The target is a lysine-specific metallo-endopeptidase domain-containing protein from an Acidobacteriota bacterium.

Target sequence: MKINTAAAGHTGPVKNGDAEWLAYDGKLDKQLKMLERAMERLKTVKGWKACNECFSKLPGGRTFDDVFNDDSVWISYCPLKTTYAFTNVVGGKEITICQQAFDWGVWTVGGTLLHEMGHVNGAPADTHAAEGTLLCCGYAKVHDPNIIGVRDGEFPTYA

Starting minibinder: RIFEVAEKLAEKIIKKYGLDPNPVVKGNRSEFSSGEYTLYVDILRFDDDDDDGEVIYIVFHVVDEDDKPLLTDEISSEDLQ

The two are predicted to dock like this:
Amino acid sequence: MKINTAAAGHTGPVKNGDAEWLAYDGKLDKQLKMLERAMERLKTVKGWKACNECFSKLPGGRTFDDVFNDDSVWISYCPLKTTYAFTNVVGGKEITICQQAFDWGVWTVGGTLLHEMGHVNGAPADTHAAEGTLLCCGYAKVHDPNIIGVRDGEFPTYA
Amino acid sequence: RIFEVAEKLAEKIIKKYGLDPNPVVKGNRSEFSSGEYTLYVDILRFDDDDDDGEVIYIVFHVVDEDDKPLLTDEISSEDLQ
Repeated sequence: MKINTAAAGHTGPVKNGDAEWLAYDGKLDKQLKMLERAMERLKTVKGWKACNECFSKLPGGRTFDDVFNDDSVWISYCPLKTTYAFTNVVGGKEITICQQAFDWGVWTVGGTLLHEMGHVNGAPADTHAAEGTLLCCGYAKVHDPNIIGVRDGEFPTYA
Repeated sequence: RIFEVAEKLAEKIIKKYGLDPNPVVKGNRSEFSSGEYTLYVDILRFDDDDDDGEVIYIVFHVVDEDDKPLLTDEISSEDLQ
């Protein structure tokens, strides 16, 4: 997947309702850094049999690794604060991450991106099928209360 | 300081899952295994020009033989300040 930076020369979809596919320009430097960190964190689950298997069962039939490495898929910015992200169409290649995800933090941006990768792979617009990939790919909050650690983020609410 | 916190967390996870405390190291990843379970510890380093400092994430995943996640946790140098 590729980030829609100002230098990339990519034109995202036209605005559709509240959904916008804006380039990450100099005004969005913080969001761009957060998205880059979220993508690096997401790389830590590449090669996982369970994650790839969950993705391959989606209507698009591709693995997590295949979608992650698909450089025809673009990630844009949306200023909306009332939802987390959009994909232009189920099975489409245009993801936009909304400001609401960035307001929560890098973990939430990563989980939101993982959810939209499910829609790129054909998951229906309702969140159930795409939300299941969070569990298989290590983005659901699963911790043992007897093992103390520091973590950020909350479960994202997806539109 | 983040590495001291991460070592203590790894020790607790190693005890809980009965893992071999001698990791296999692959770049920024350490792998602790028992044959049945694997702990991945990933050290992610980011330069932050705005803060003039390095940001570090240490990511913990325990998986079973099929890479099904059983525990997921992380530590950030930003969260420890």

All structures and binding changes here are computational predictions, and none has been checked by experiment.

## Round 1

Problem: Binder Ile13, in the first helix, makes no lasting target contact. Loop residue Asp67 rests against target Trp48 and Lys49 and hydrogen-bonds to the Lys49 backbone. What do the mutations I13L/D67M do?

Solution: The pair is predicted to bind far worse, so the starting design remains the current lead. No reliable bound arrangement emerges. Methionine cannot reproduce aspartate's polar interactions, which may matter, but either mutation could be responsible.

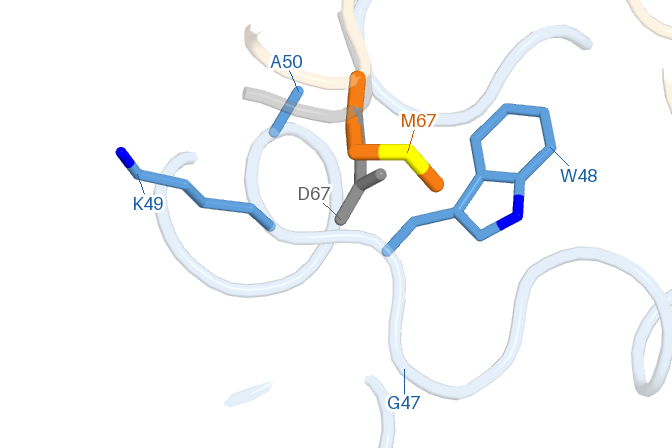
D67M near target Trp48 and Lys49, with the old side chain gray, the new one orange and target residues blue. These views use one predicted model apiece and draw its polar contacts as dashes; the description keeps to bonds found in a majority of the models.

## Round 2

Problem: Binder Leu44, on strand 3, lies against target Thr44, while Asp66 shares a backbone-to-backbone hydrogen bond with target Ala50. How does L44H/D66N fare?

Solution: The modelled interface deteriorates sharply, and the binder cannot be placed with confidence. Asparagine could still form the backbone bond, so polar histidine replacing an aliphatic contact is the likelier culprit.

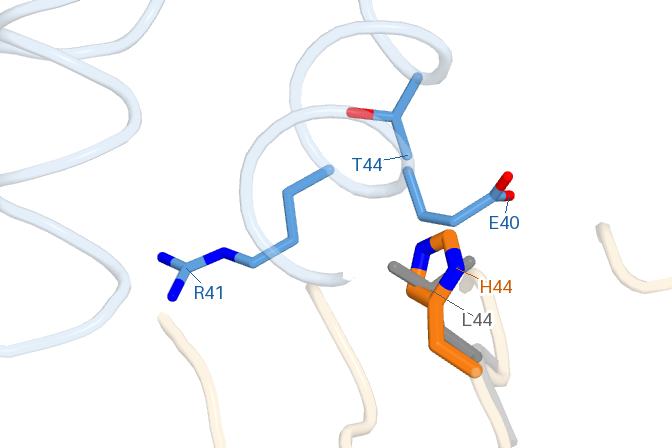
L44H beside target Glu40, Arg41 and Thr44.

## Round 3

Problem: Binder Phe46, on strand 3, covers target Arg37 and Glu40; Asp79 has no regular partner. What follows from F46M/D79E?

Solution: Binding is predicted to weaken greatly. Met46 keeps both contacts and adds target Glu36, while Glu79 stays unengaged. However, binder Val55 leaves target Arg37, and binder Thr72 loses its hydrogen bond to the target Gly138 backbone. A flat, rigid ring may seat the sheet better than flexible methionine.

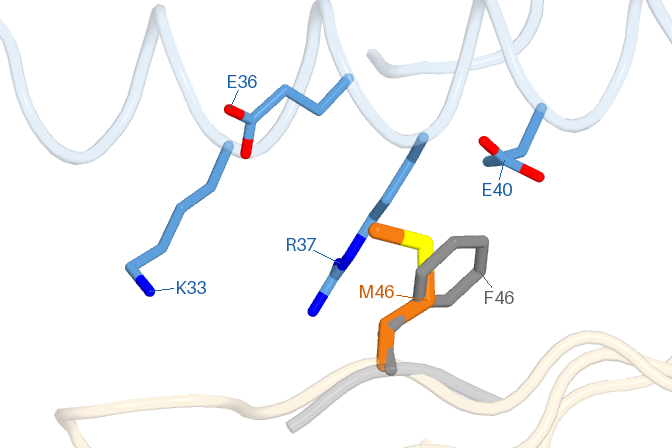
F46M with target Glu36, Arg37 and Glu40.

## Round 4

Problem: Binder Asp67 holds target Trp48 and Lys49. Thr72, on strand 5, touches target Trp107 and hydrogen-bonds to the Gly138 backbone. What is the effect of D67G/T72S?

Solution: This combination is computed to be highly unfavorable. Ser72 keeps the hydrogen bond but leaves Trp107. Gly67 only grazes target Ala50, and binder Asp66 loses its bond to that residue. Glycine probably loosens the loop while also removing its contacting side chain.

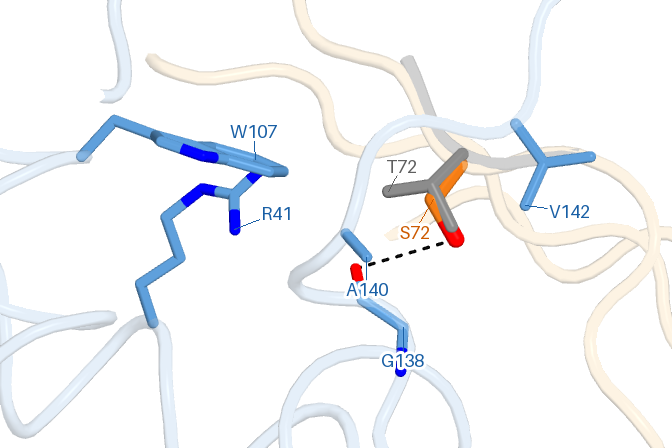
T72S near target Trp107 and Gly138.

## Round 5

Problem: Neither binder Lys16, in the first helix, nor Asp79, near the C-terminus, engages the target consistently. How does K16W/D79H compare with the current lead?

Solution: It is predicted to bind worse. Trp16 reaches target Asn146 and His79 brushes target Tyr158, but these additions do not explain the decline.

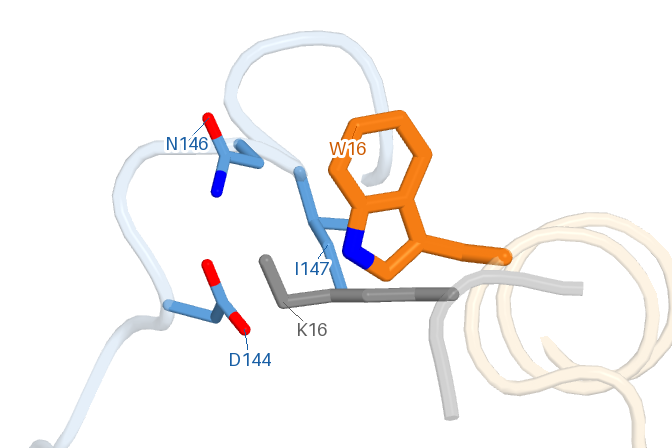
K16W near target Asp144, Asn146 and Ile147.

## Round 6

Problem: Binder Asp48, in a loop, forms salt bridges with target Lys33 and Arg37. Val59, on strand 4, sits against target Arg41. What happens with D48A/V59H?

Solution: The mutations are predicted to destabilize the complex severely, leaving its geometry uncertain. Alanine cannot form salt bridges, and histidine may crowd Arg41; their separate shares are unknown.

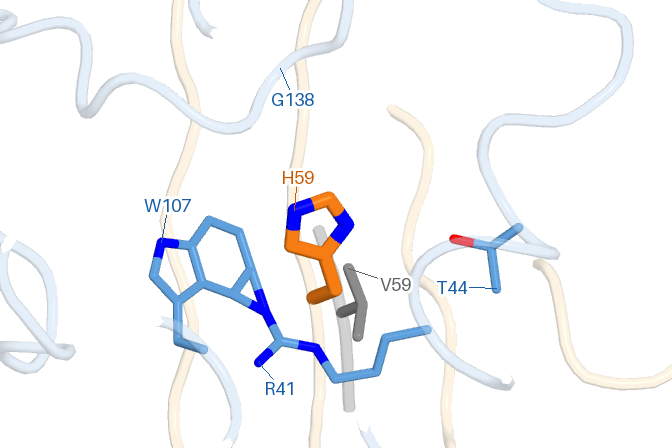
V59H among target Arg41, Thr44 and Trp107.

## Round 7

Problem: Binder Lys16 has no settled partner, and Leu44 meets target Thr44. Does K16Q/L44F help or hurt?

Solution: The variant is predicted to bind much worse. Gln16 touches target Ile147, and Phe44 spreads across target Glu40, Arg41 and Thr44. Binder Asp48 loses its salt bridges; binder Asp49 takes over target Lys33 but approaches the like-charged target Asp29. The larger ring may displace this acidic loop.

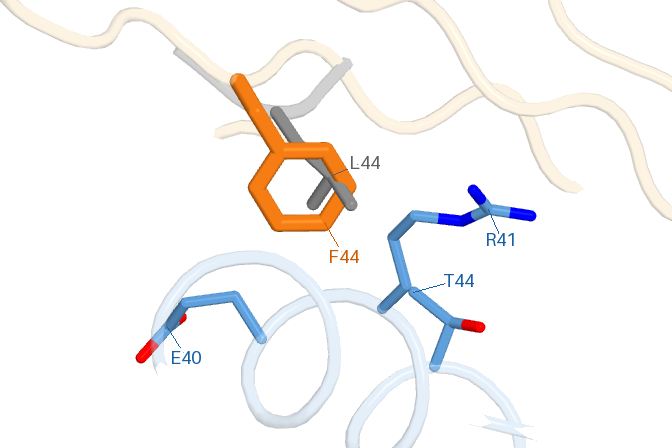
L44F against target Glu40, Arg41 and Thr44.

## Round 8

Problem: Binder Thr72 contacts target Trp107 and the Gly138 backbone, whereas Leu80 stays clear of the target. What does T72S/L80V do?

Solution: The modelled interface deteriorates. Ser72 retains the Gly138 bond but loses Trp107, Val80 finds no partner, and binder Asp48 releases target Arg37. Threonine's methyl group may contribute some packing, though its effect is not isolated.

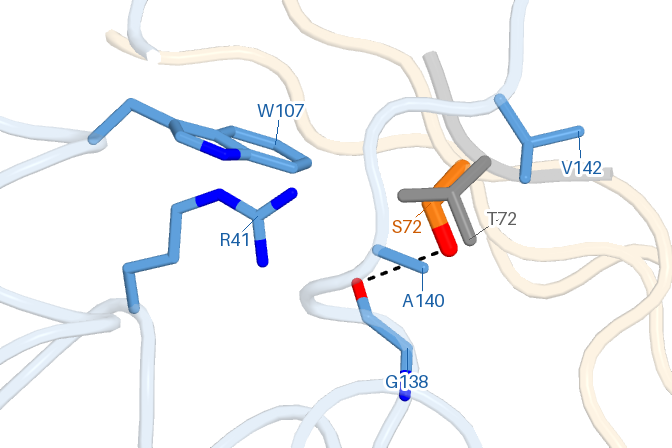
T72S with target Trp107, Gly138 and Ala140.

## Round 9

Problem: Binder Tyr40, on strand 3, skims target Trp48. Glu74, on strand 5, forms a salt bridge with target Arg41 and leans on Trp107. What comes of Y40D/E74Y?

Solution: A large weakening of binding is predicted, with no dependable placement of the binder. Plausibly, removing the negative charge beside Arg41 is costly, as is introducing one beside the largely nonpolar Trp48.

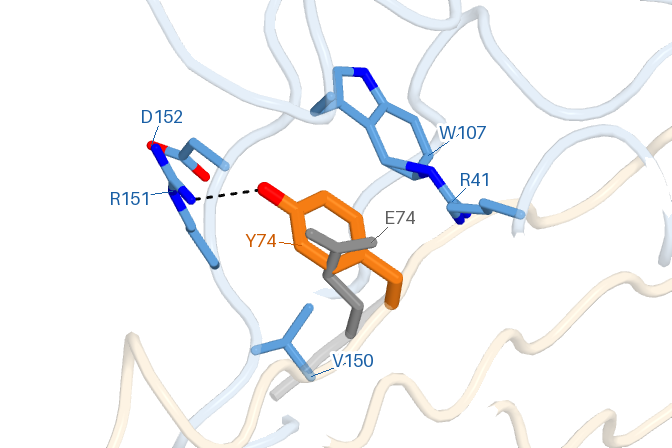
E74Y near target Arg41, Trp107 and Arg151.

## Round 10

Problem: Binder Val55, on strand 4, touches target Arg37; Leu70, on strand 5, has no persistent contact. How does V55I/L70Q perform?

Solution: Predicted binding is essentially unchanged, and the current lead stays. Ile55 only brushes Arg37, and Gln70 grazes target Val142. Both positions seem to tolerate these substitutions.

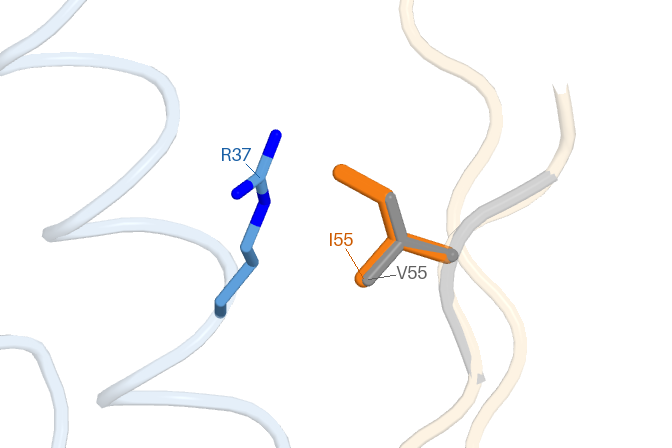
V55I beside target Arg37.

## Round 11

Problem: Binder Leu70 and Ile75, both on strand 5, lack regular target partners. What is the result of L70Y/I75V?

Solution: The modelled interface is about as good as before, so neither mutation is kept. Neither new side chain engages the target. Binder Glu74 gains a salt bridge to target Arg151 while binder Asp48 loses its bridge to target Arg37, perhaps an even trade.

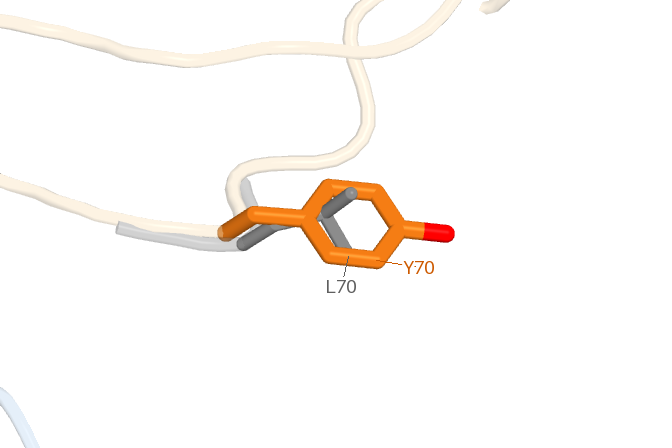
L70Y, with no target residue close enough to be drawn.

## Round 12

Problem: Binder Lys16 is unengaged, and Asp73, on strand 5, lightly touches target Gly149, Val150 and Arg151. What does K16W/D73T bring?

Solution: It is computed to be unfavorable. Trp16 meets target Ile147, Thr73 has no lasting contact, and binder Thr72 loses its bond to target Gly138. Both Trp16 variants decline, suggesting that the ring is a poor fit, although it never appears alone.

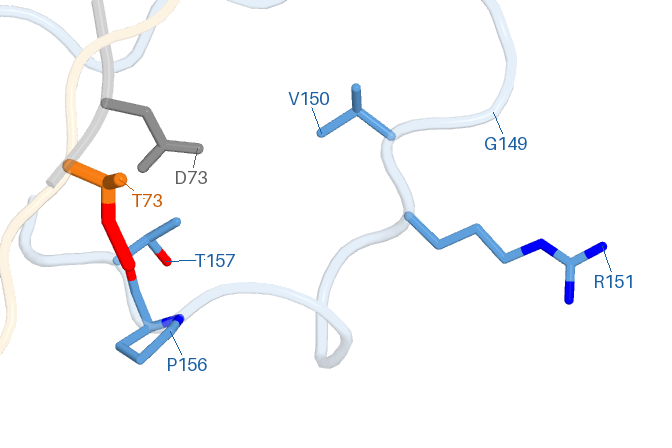
D73T near target Gly149, Val150 and Arg151.

## Round 13

Problem: Binder Tyr57, on strand 4, lies against target Arg37 and Val106. Asp66 bonds backbone-to-backbone with target Ala50. How does Y57D/D66E fare?

Solution: The pair is predicted to strengthen binding and becomes the current lead. Asp57 forms salt bridges with target Arg37 and Arg41, and Glu66 preserves the backbone bond. Binder Ser76 now hydrogen-bonds to Arg37, which binder Asp48 releases. The arginines sit one helical turn apart, so a carboxylate between them probably explains much of the gain.

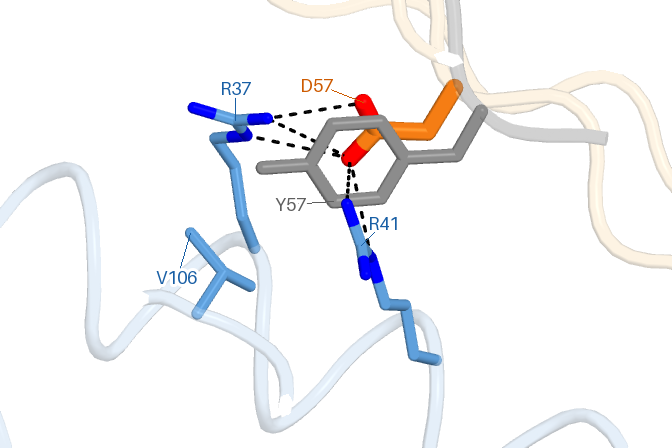
Y57D with target Arg37, Arg41 and Val106.

## Round 14

Problem: In the current lead, binder Asp57 bridges target Arg37 and Arg41, and Val59 lies against Arg41. What happens with D57W/V59D?

Solution: The complex is predicted to be strongly destabilized, and no trustworthy arrangement is found. Tryptophan removes the bridging charge and adds bulk. An aspartate farther along the strand apparently cannot compensate and may itself be harmful.

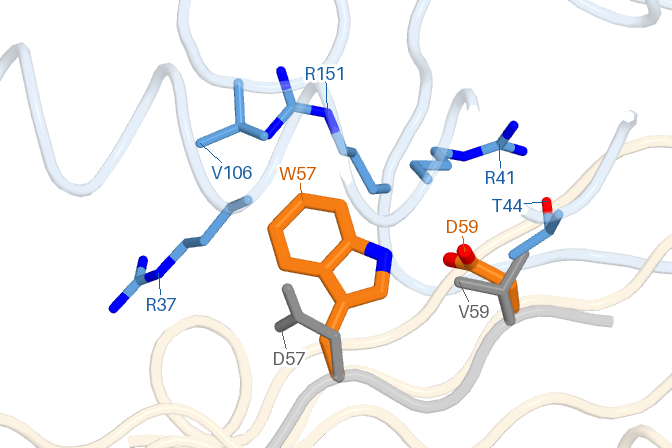
D57W/V59D near target Arg37, Arg41 and Thr44.

## Round 15

Problem: Binder Tyr40 grazes target Trp48, while Thr72 touches target Trp107 and bonds to the Gly138 backbone. What is the effect of Y40F/T72F?

Solution: This design is predicted to bind far worse. Phe40 still only skims Trp48. Phe72 contacts Trp107 and Gly138 but lacks the hydrogen bond, and binder Glu66 loses its bond to target Ala50. The bulky ring at 72 may shift the sheet.

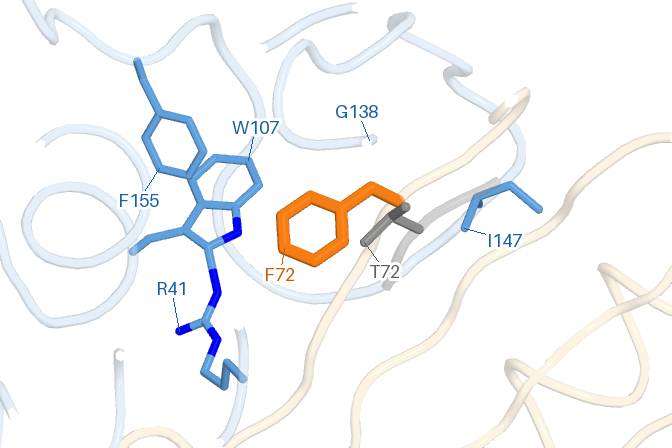
T72F near target Trp107, Gly138 and Phe155.

## Round 16

Problem: Binder Lys16 makes no sustained contact, and Tyr40 just reaches target Trp48. What follows from K16R/Y40Q?

Solution: The modelled interface improves, and both mutations pass into the current lead. Gln40 hydrogen-bonds to Trp48, while Arg16 remains unengaged. A neutral amide can accept a bond from the indole NH without bringing a charge, making Gln40 the likelier contributor.

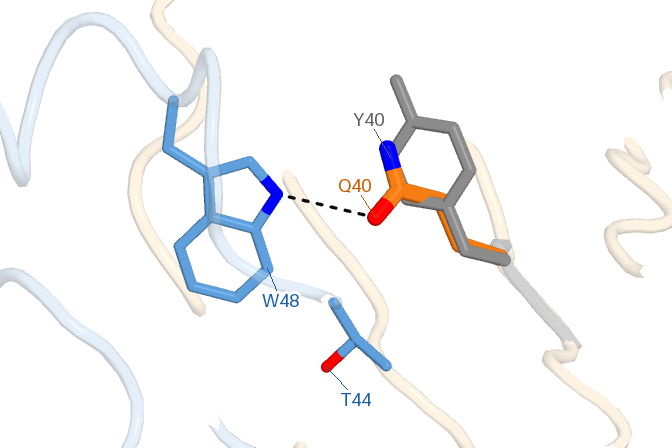
Y40Q beside target Thr44 and Trp48.

## Round 17

Problem: Binder Thr72 engages target Trp107 and Gly138, and Ser76, also on strand 5, hydrogen-bonds to target Arg37. How does T72F/S76E compare?

Solution: Binding is predicted to weaken. Glu76 gains salt bridges to target Arg37 and Arg41, but Phe72 keeps only Trp107. Losing the Gly138 bond may outweigh extra charge pairing with arginines that binder Asp57 already serves.

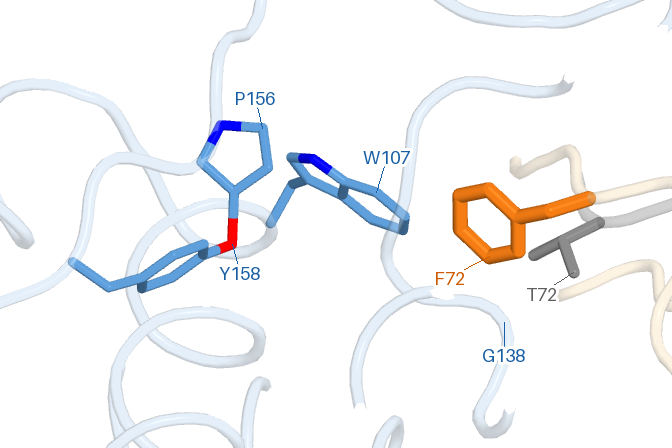
T72F with target Trp107, Gly138 and Tyr158.

## Round 18

Problem: Binder Thr72 still contacts target Trp107 and Gly138, while Asp73 now has no consistent partner. What does T72S/D73I do?

Solution: Predicted binding holds level, and the current lead is retained. Ser72 keeps the Gly138 bond without touching Trp107, and Ile73 settles against target Val150. This nonpolar contact may offset the missing methyl group, or serine may cost little here.

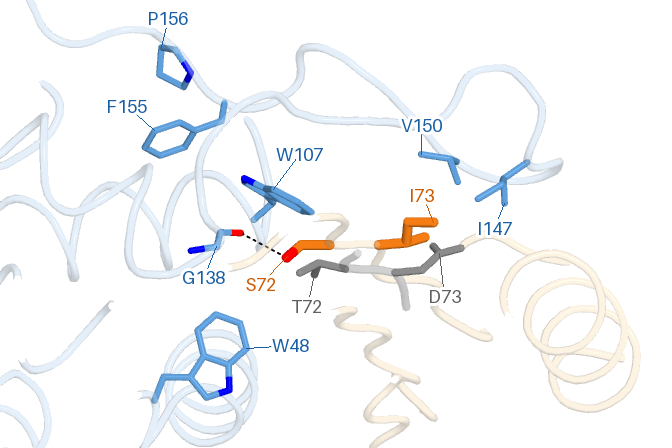
T72S/D73I near target Trp107, Gly138 and Val150.

## Round 19

Problem: Binder Asp57 pairs with target Arg37 and Arg41; Leu70 has no regular contact. What comes of D57N/L70A?

Solution: The change is computed to be unfavorable. Asn57 holds neither arginine, and Ala70 only brushes target Val142. Hydrogen bonds from binder Ser76 to target Arg37 and from binder His61 to target Thr44 also disappear. Asparagine resembles aspartate in shape, and position 70 tolerated other substitutions, so the lost charge is the probable cause.

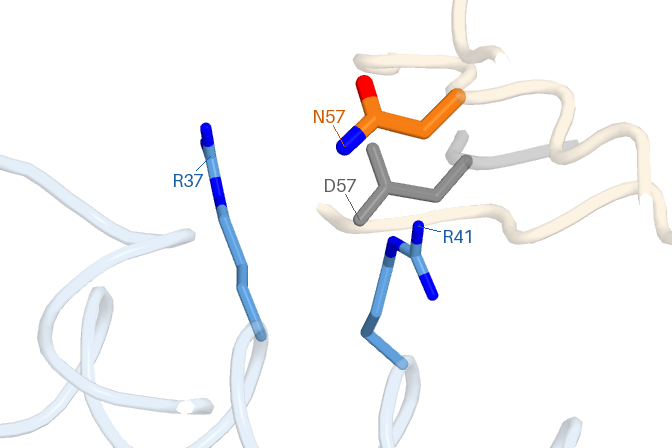
D57N beside target Arg37 and Arg41.

## The final design

The best design comes from round 16 and carries K16R/Y40Q/Y57D/D66E. It is predicted to bind far better than the starting design, with a confidently modelled interface.

Final sequence: RIFEVAEKLAEKIIKRYGLDPNPVVKGNRSEFSSGEYTLQVDILRFDDDDDDGEVIDIVFHVVDEEDKPLLTDEISSEDLQ

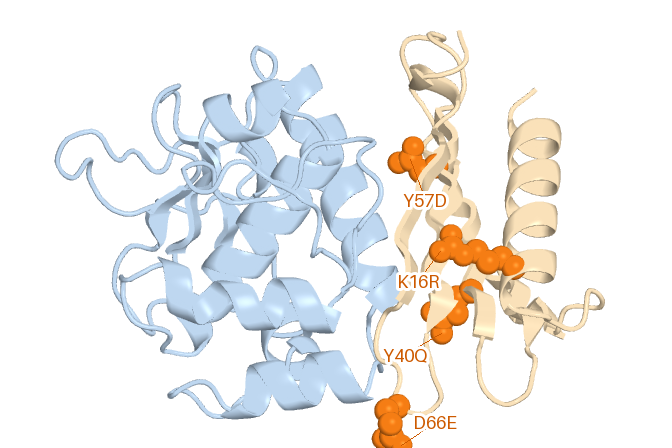
The whole final complex, with the target pale blue, the binder pale orange and the side chains that differ from the start as orange spheres.

## What this target wants

Because mutations came in pairs, preferences at single positions are inferences. The predictions favor acidic side chains facing the target helix bearing Lys33, Arg37 and Arg41. Binder Asp57 bridges the arginines, Asp48 pairs with Lys33, and Glu78 with Arg37, while Glu74 lies against Arg41 and target Trp107. Binder Leu44 and Phe46 supply nonpolar contact along the same helix.

Around target Trp48, the predictions favor a neutral hydrogen-bonding group at binder position 40, with His61, Val63 and Pro69 providing packing. Binder Glu66 and Asp67 secure their loop to the backbone of target Ala50 and Lys49. Binder position 72 suits a small hydroxyl-bearing residue, preferably threonine, that bonds to target Gly138.

The predictions argue against removing the charge at binder position 57 or 74, replacing Asp67 or Phe46, placing rings at 16, 44 or 72, and putting histidine or aspartate at 59. Extra contacts alone do not ensure better predicted binding, especially when existing hydrogen bonds or salt bridges are lost.